An aspartate sits among the leucines of a helical surface on the pyocin activator protein PrtN, placing a negative charge beside a patch of hydrocarbon. The starting design, a helical minibinder of 90 residues, covers both.

Target sequence: MKMNDVEVLTVALEGDLLKLHGPIMTGDHLLKALGYASQEALRQSIVRNTVPVPVFKMEKRRGYFVLVKDVANYLAQRRYAIKAGGSYID

Starting binder: MKSIKEKAEEIRRLLGEKLFEPLKKGFEEMGFSEEDAEKLAKSLSSVPGWAVYILEAMKKNAKSERIRKVASNLIRYYDEEFEELVKKLS

In silico complex, binder last:
Amino acid sequence: MKMNDVEVLTVALEGDLLKLHGPIMTGDHLLKALGYASQEALRQSIVRNTVPVPVFKMEKRRGYFVLVKDVANYLAQRRYAIKAGGSYID
Amino acid sequence: MKSIKEKAEEIRRLLGEKLFEPLKKGFEEMGFSEEDAEKLAKSLSSVPGWAVYILEAMKKNAKSERIRKVASNLIRYYDEEFEELVKKLS
Repeated sequence: MKMNDVEVLTVALEGDLLKLHGPIMTGDHLLKALGYASQEALRQSIVRNTVPVPVFKMEKRRGYFVLVKDVANYLAQRRYAIKAGGSYID
Repeated sequence: MKSIKEKAEEIRRLLGEKLFEPLKKGFEEMGFSEEDAEKLAKSLSSVPGWAVYILEAMKKNAKSERIRKVASNLIRYYDEEFEELVKKLS
């Protein structure tokens, strides 16, 4: 049985992201964390329902928002899947 | 009995302590001055879980084979230390 490395990684990464951004990410930080080249690329992904985390809008604020918790979970799971799949170079 | 959150915070602290010198040396090998390498290593070791995603971006995007190799080695070091710490603190 594998240890819960992904859960520990998720919580550790959430702590780092909270330190950097607080509980919500938006703008350029959101794009870079999720790997979108532009706001337009994100917008198209939203239309196609292919964003890997829940995206929301906030009343009276421009742009799209995501929870740091959801970003941390996605990034940790993606990294674990890469390692488990043996796709690491080196 | 420590919670997942407490384990993750301890791992973040210990990883930061372990990563500083390898990061500094790695950035020097990439061509940064000793002063700049130290500043970067200090900054990234304070957010070790996020630092690995920055290193992944360098590995993917750098034109220099040396920079990609150094980034790859640092990522491997991070992964090995993370797995060891999770086992130790389980």

Nothing here is measured in a laboratory: every structure is computed, and every effect is judged from the predicted interface.

That aspartate is the target's Asp16. It forms a salt bridge with binder Arg12 and hydrogen bonds with the binder's backbone at Gly49 and Trp50, near the start of helix 3. Binder Trp50 and Tyr53 lie on the neighbouring leucines, while Glu56 and Asp79 pair with target Arg79. Each candidate is made from the reference, the best design so far, and compared with it. The starting design is the first reference.

S90Q lengthens the polar side chain at the binder's C-terminus, where Ser90 has no lasting contact with the target. The mutation is predicted to spare affinity. Gln90 finds no partner either, which probably explains the indifference, and the reference stands.

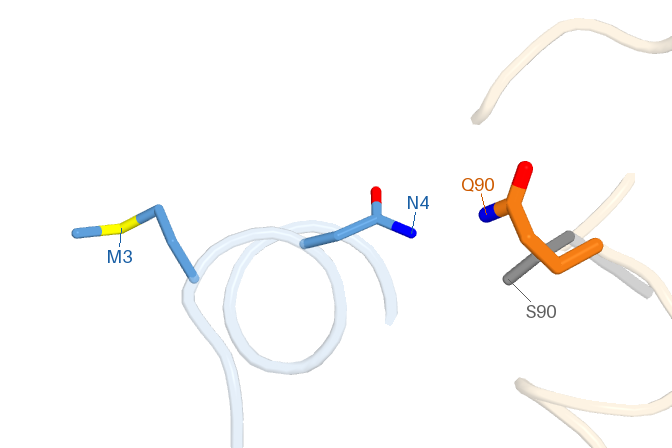
The S90Q site, with the old side chain in gray, the new one in orange, and target Met3 and Asn4 in blue. Each close-up shows one of several predicted models, with close polar atoms joined by dashes; the text goes by what most predictions agree on, which may be fewer bonds.

K59L and K69R replace lysines in binder helices 3 and 4, neither in steady contact with the target. The binder bearing both is expected to stick about as well as the reference. Leu59 and Arg69 also stay out of the interface, so the loss of one charge and the reshaping of another seem to matter little. Neither is kept.

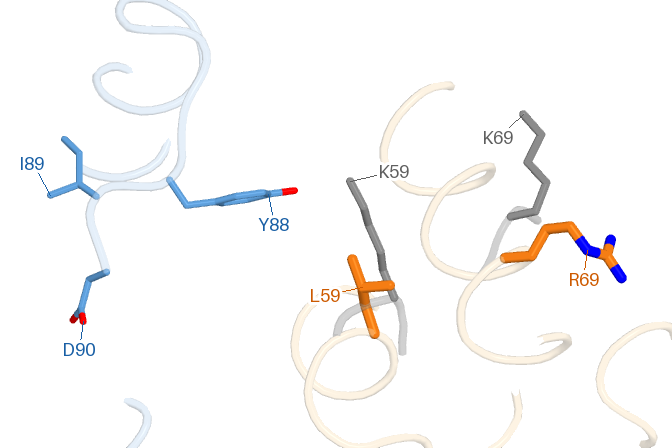
K59L and K69R, shown with target Tyr88, Ile89 and Asp90.

Y78E puts a carboxylate in helix 4, where binder Tyr78 grazes target Leu9. If it is introduced, binding is predicted to weaken. The candidate cannot be placed reliably on the target and is dropped. So light a contact hardly explains the loss, though a charge may be unwelcome near a leucine, or the ring may support the binder's own packing.

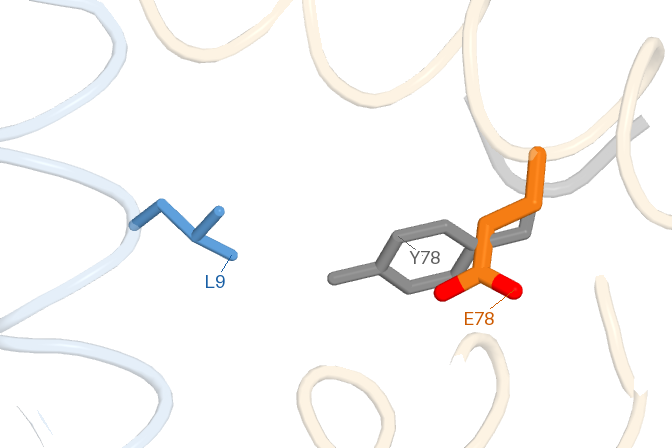
Y78E laid onto the reference pose, beside target Leu9.

K69N exchanges binder Lys69, which has no regular partner on the target, for a short neutral amide. The mutation leaves computed affinity about the same and is not retained. Asn69 is equally uninvolved, suggesting that recognition does not depend on a charge here.

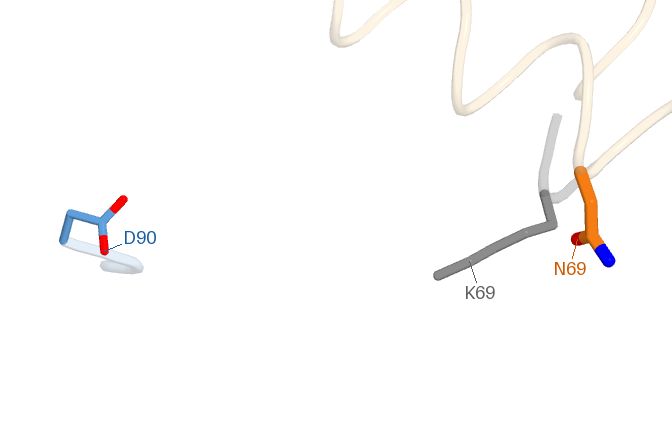
K69N, shown with target Asp90.

A8L enlarges binder Ala8, which rests against target Val11 and Ala12, while S46E adds an acid at binder Ser46, whose backbone hydrogen-bonds to target Lys19. The binder bearing this pair is predicted to stick less well than the reference. No dependable arrangement emerges, and both mutations are set aside. Leucine may crowd the close approach of helix 1, but its effect cannot be separated from that of the glutamate.

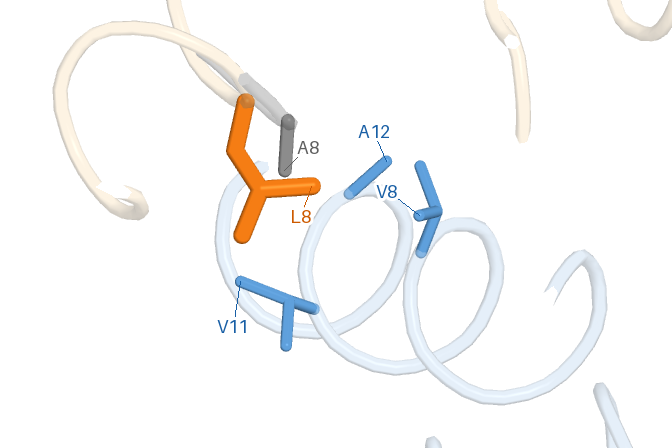
A8L superimposed on the reference pose, with target Val8, Val11 and Ala12.

F82V removes the ring of binder Phe82, which lies across target Val8 and Leu9. With valine in its place, modelled binding weakens, and the phenylalanine stays. The new contacts are uncertain, but a short, branched side chain probably cannot span the same hydrophobic surface, and valine is also less comfortable in a helix.

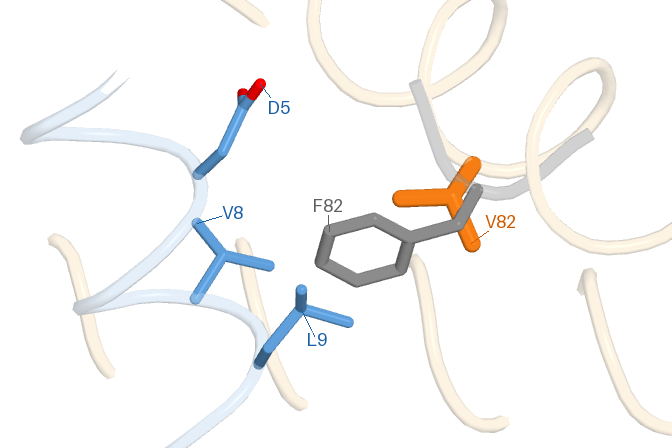
F82V, with target Asp5, Val8 and Leu9.

S46K places a positive side chain on the binder residue whose backbone bonds to target Lys19. The mutation is expected to leave affinity much as it is. Lys46 only brushes target Asp16 and Lys19, and the hydrogen bond is no longer seen, so that bond may contribute little. The reference keeps its serine.

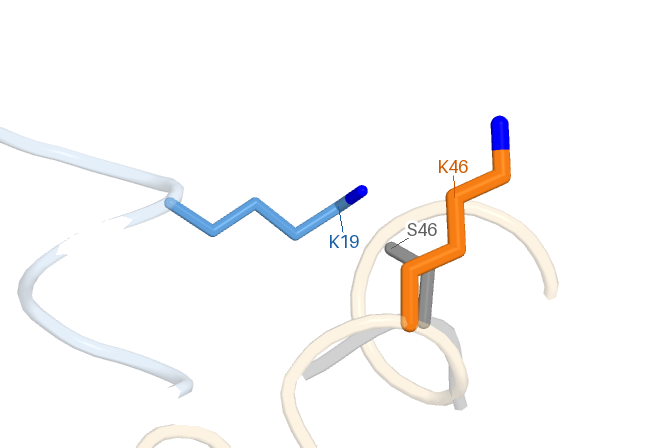
S46K beside target Lys19.

E56D shortens a binder acid that pairs with target Arg79, and F82Y adds a hydroxyl to the ring covering target Val8 and Leu9. The binder bearing both is predicted to hold the target more weakly than the reference does. Its geometry is unresolved, and it goes no further. Aspartate may fall short of the arginine, or the hydroxyl may sit badly on a nonpolar surface; either could account for the result.

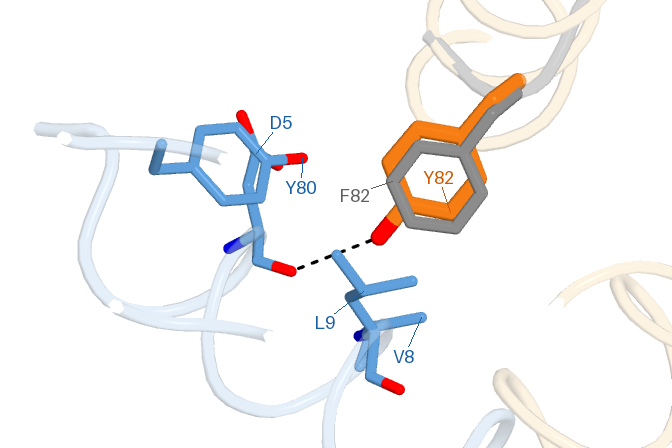
F82Y, with target Asp5, Val8, Leu9 and Tyr80.

V47I enlarges binder Val47, a loop residue touching target Asp16 and Leu20. It comes with Y53H, which replaces a tyrosine that lies against target Leu13 and Leu75 and hydrogen-bonds to the latter's backbone. If both are introduced, binding is expected to weaken, so the reference is unchanged. There is no trustworthy pose to interpret. Histidine may be too small and polar for the leucines, or isoleucine too bulky for the loop.

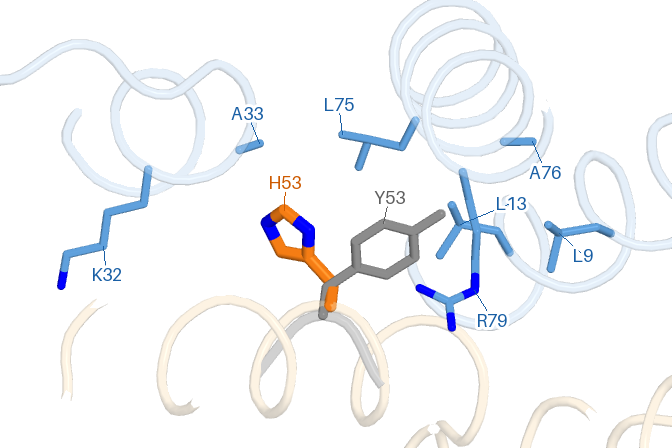
Y53H among target residues including Leu9, Leu13, Leu75 and Arg79.

G49K gives a long, charged side chain to binder Gly49, which meets target Asp16 through its backbone. The mutation compromises predicted affinity and is discarded. Although lysine could in principle pair with the aspartate, no convincing complex forms in the calculation. One explanation is that its charge would lie against the hydrophobic surface around target Leu13.

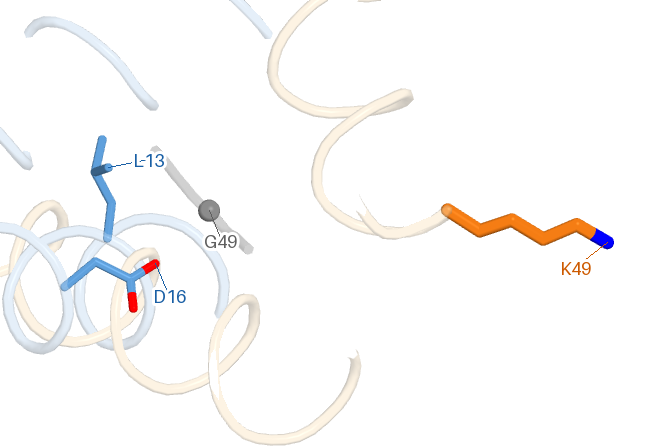
G49K laid onto the reference pose, with target Leu13 and Asp16.

V47A trims the binder valine that touches target Asp16 and Leu20, while Y53F removes the hydroxyl that bonds to the backbone of target Leu75. The binder bearing these mutations is predicted to stick far better than the reference, and takes its place.

Ala47 still touches target Asp16. Phe53 keeps target Leu13 and Leu75 and adds Leu9 and Arg79, although in helix 1 binder Ile4 loses target Val11 and binder Ala8 loses target Ala12. A buried hydroxyl must give up its water and satisfy a strict geometry, so a plain ring may settle more easily among the leucines. The smaller loop residue may also ease the fit, and neither mutation can be credited alone.

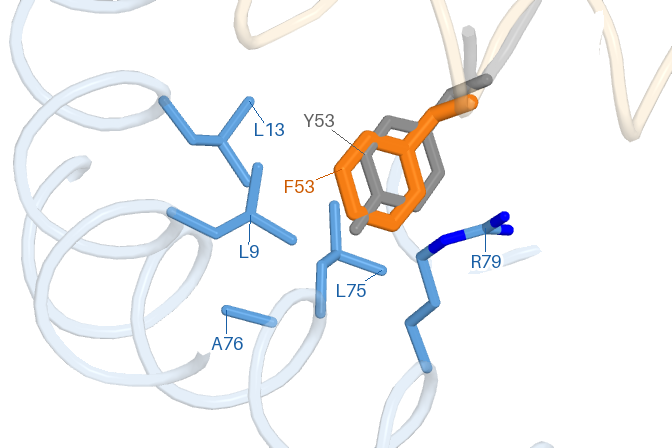
Y53F, with target Leu9, Leu13, Leu75, Ala76 and Arg79.

W50R substitutes arginine for the binder tryptophan whose indole contacts target Leu13, Leu17, Leu20 and Ala33. If it is introduced into the new reference, predicted binding falls sharply. Arg50 preserves the backbone hydrogen bond to target Asp16 and lies against Asp16 and Leu20, but loses the rest of the pocket. A flexible, charged chain appears to be a poor substitute for a broad ring here, and Trp50 is retained.

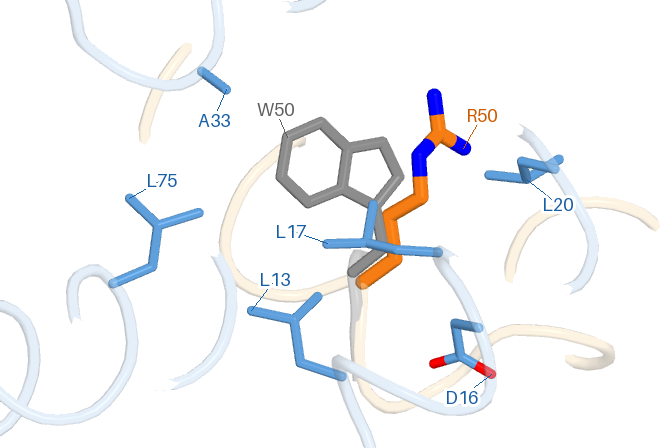
W50R, with target Leu13, Asp16, Leu17, Leu20, Ala33 and Leu75.

G49I adds a branched hydrocarbon at binder Gly49, whose contact is its backbone bond to target Asp16. The mutation boosts computed affinity, and this candidate becomes the reference. Ile49 keeps the bond and now nestles against target Ala12, Leu13 and Asp16, probably filling space that glycine leaves empty. The contrast with lysine, tested on an earlier reference, suggests that the position accepts bulk if it is nonpolar.

Contacts shift elsewhere too. Helix 1 recovers its lost packing, and binder Arg12 gains a hydrogen bond to the backbone of target Gly15. Meanwhile binder Phe53 parts from target Leu9, and binder Phe82 from target Asp5 and Val8.

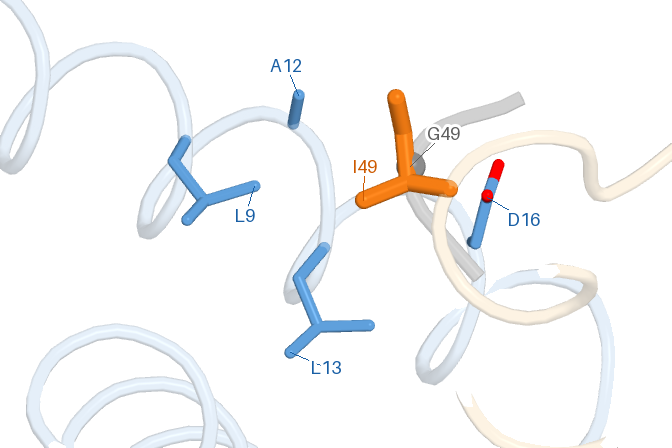
G49I, with target Leu9, Ala12, Leu13 and Asp16.

P48A replaces the proline that begins binder helix 3 and only skims target Asp16. The binder bearing it is expected to stick far worse than the reference. It has no well-defined position on the target, and the proline's slight contact does not explain so large a loss. Proline restricts the backbone, so it may hold binder Ile49 and Trp50 in register with the aspartate. Pro48 stays.

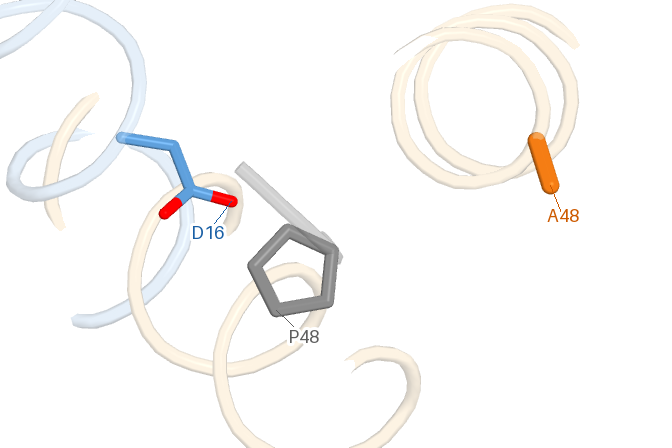
P48A superimposed on the reference pose, beside target Asp16.

Y78I puts an aliphatic side chain in place of binder Tyr78, which in this reference lightly touches target Leu9 and Arg79. With this mutation, modelled binding stays about the same, and it is not carried forward. Ile78 makes no persistent contact, though binder Trp50 gains packing against target Asp16 and binder Phe82 regains target Val8. Set beside the glutamate result, this suggests that hydrophobic character matters more here than tyrosine itself.

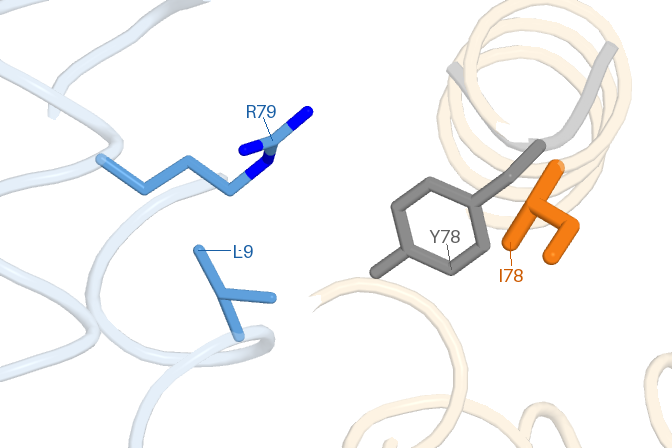
Y78I, with target Leu9 and Arg79.

Y78F takes the hydroxyl from the same tyrosine, at the fringe of target Leu9 and Arg79. The mutation raises predicted affinity and is adopted. Phe78 has no steady hold on the target, but binder Phe82 and Val86 both now meet target Val8. The nonpolar ring may help to seat helix 4. That inference is tentative, since isoleucine also restores the Phe82 contact without a predicted benefit.

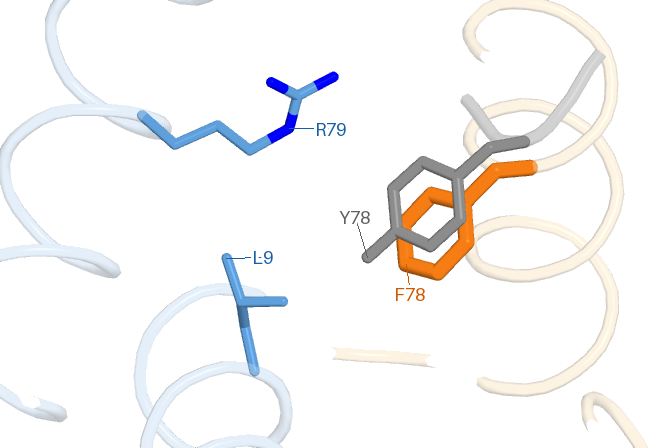
Y78F, with target Leu9 and Arg79.

This candidate is the best overall. It carries V47A, G49I, Y53F and Y78F, has a confidently modelled interface, and is predicted to bind far better than the starting design.

Final binder: MKSIKEKAEEIRRLLGEKLFEPLKKGFEEMGFSEEDAEKLAKSLSSAPIWAVFILEAMKKNAKSERIRKVASNLIRYFDEEFEELVKKLS

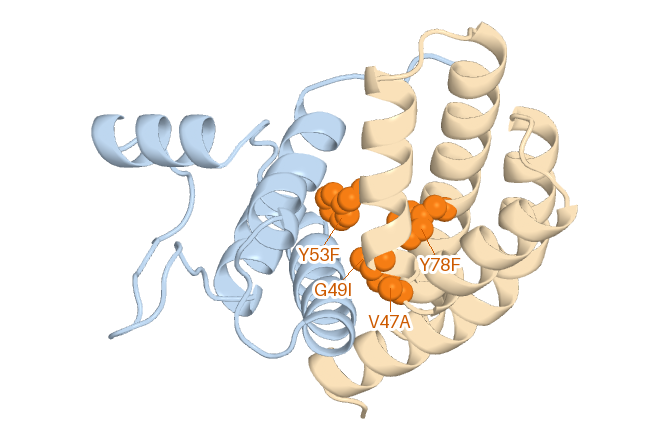
The whole final complex, with the target in pale blue, the binder in pale orange, and side chains that differ from the start as orange spheres.

Against PrtN, the predictions favor a binder that meets Asp16 with backbone hydrogen bonds and covers the surrounding leucines with nonpolar side chains. Helix 3 does most of this. Binder Trp50 fills the pocket of target Leu13, Leu17, Leu20 and Ala33, binder Ile49 covers target Ala12 and Leu13, and the preceding proline probably sets their geometry. Phenylalanine at binder position 53 and a small alanine at 47 are favored as a pair.

Around this core, the best design pairs binder Arg12 with target Asp16, and sets binder Glu56 and Asp79 against the positive patch of target Arg79 and Lys83, though no candidate tests these salt bridges in isolation. In helix 4, the predictions favor phenylalanine at 82, over target Val8 and Leu9, and at 78, where its role seems indirect. Binder positions 46, 59, 69 and 90 each tolerate some change.

The predictions disfavor the charged side chains tried at binder positions 49, 50 and 78, the loss of Pro48, and a short side chain at 82. Extra bulk at 8 or 47, an acid at 46, a shorter acid at 56 and more polar rings at 53 or 82 also call for caution, although that evidence comes only from paired mutations.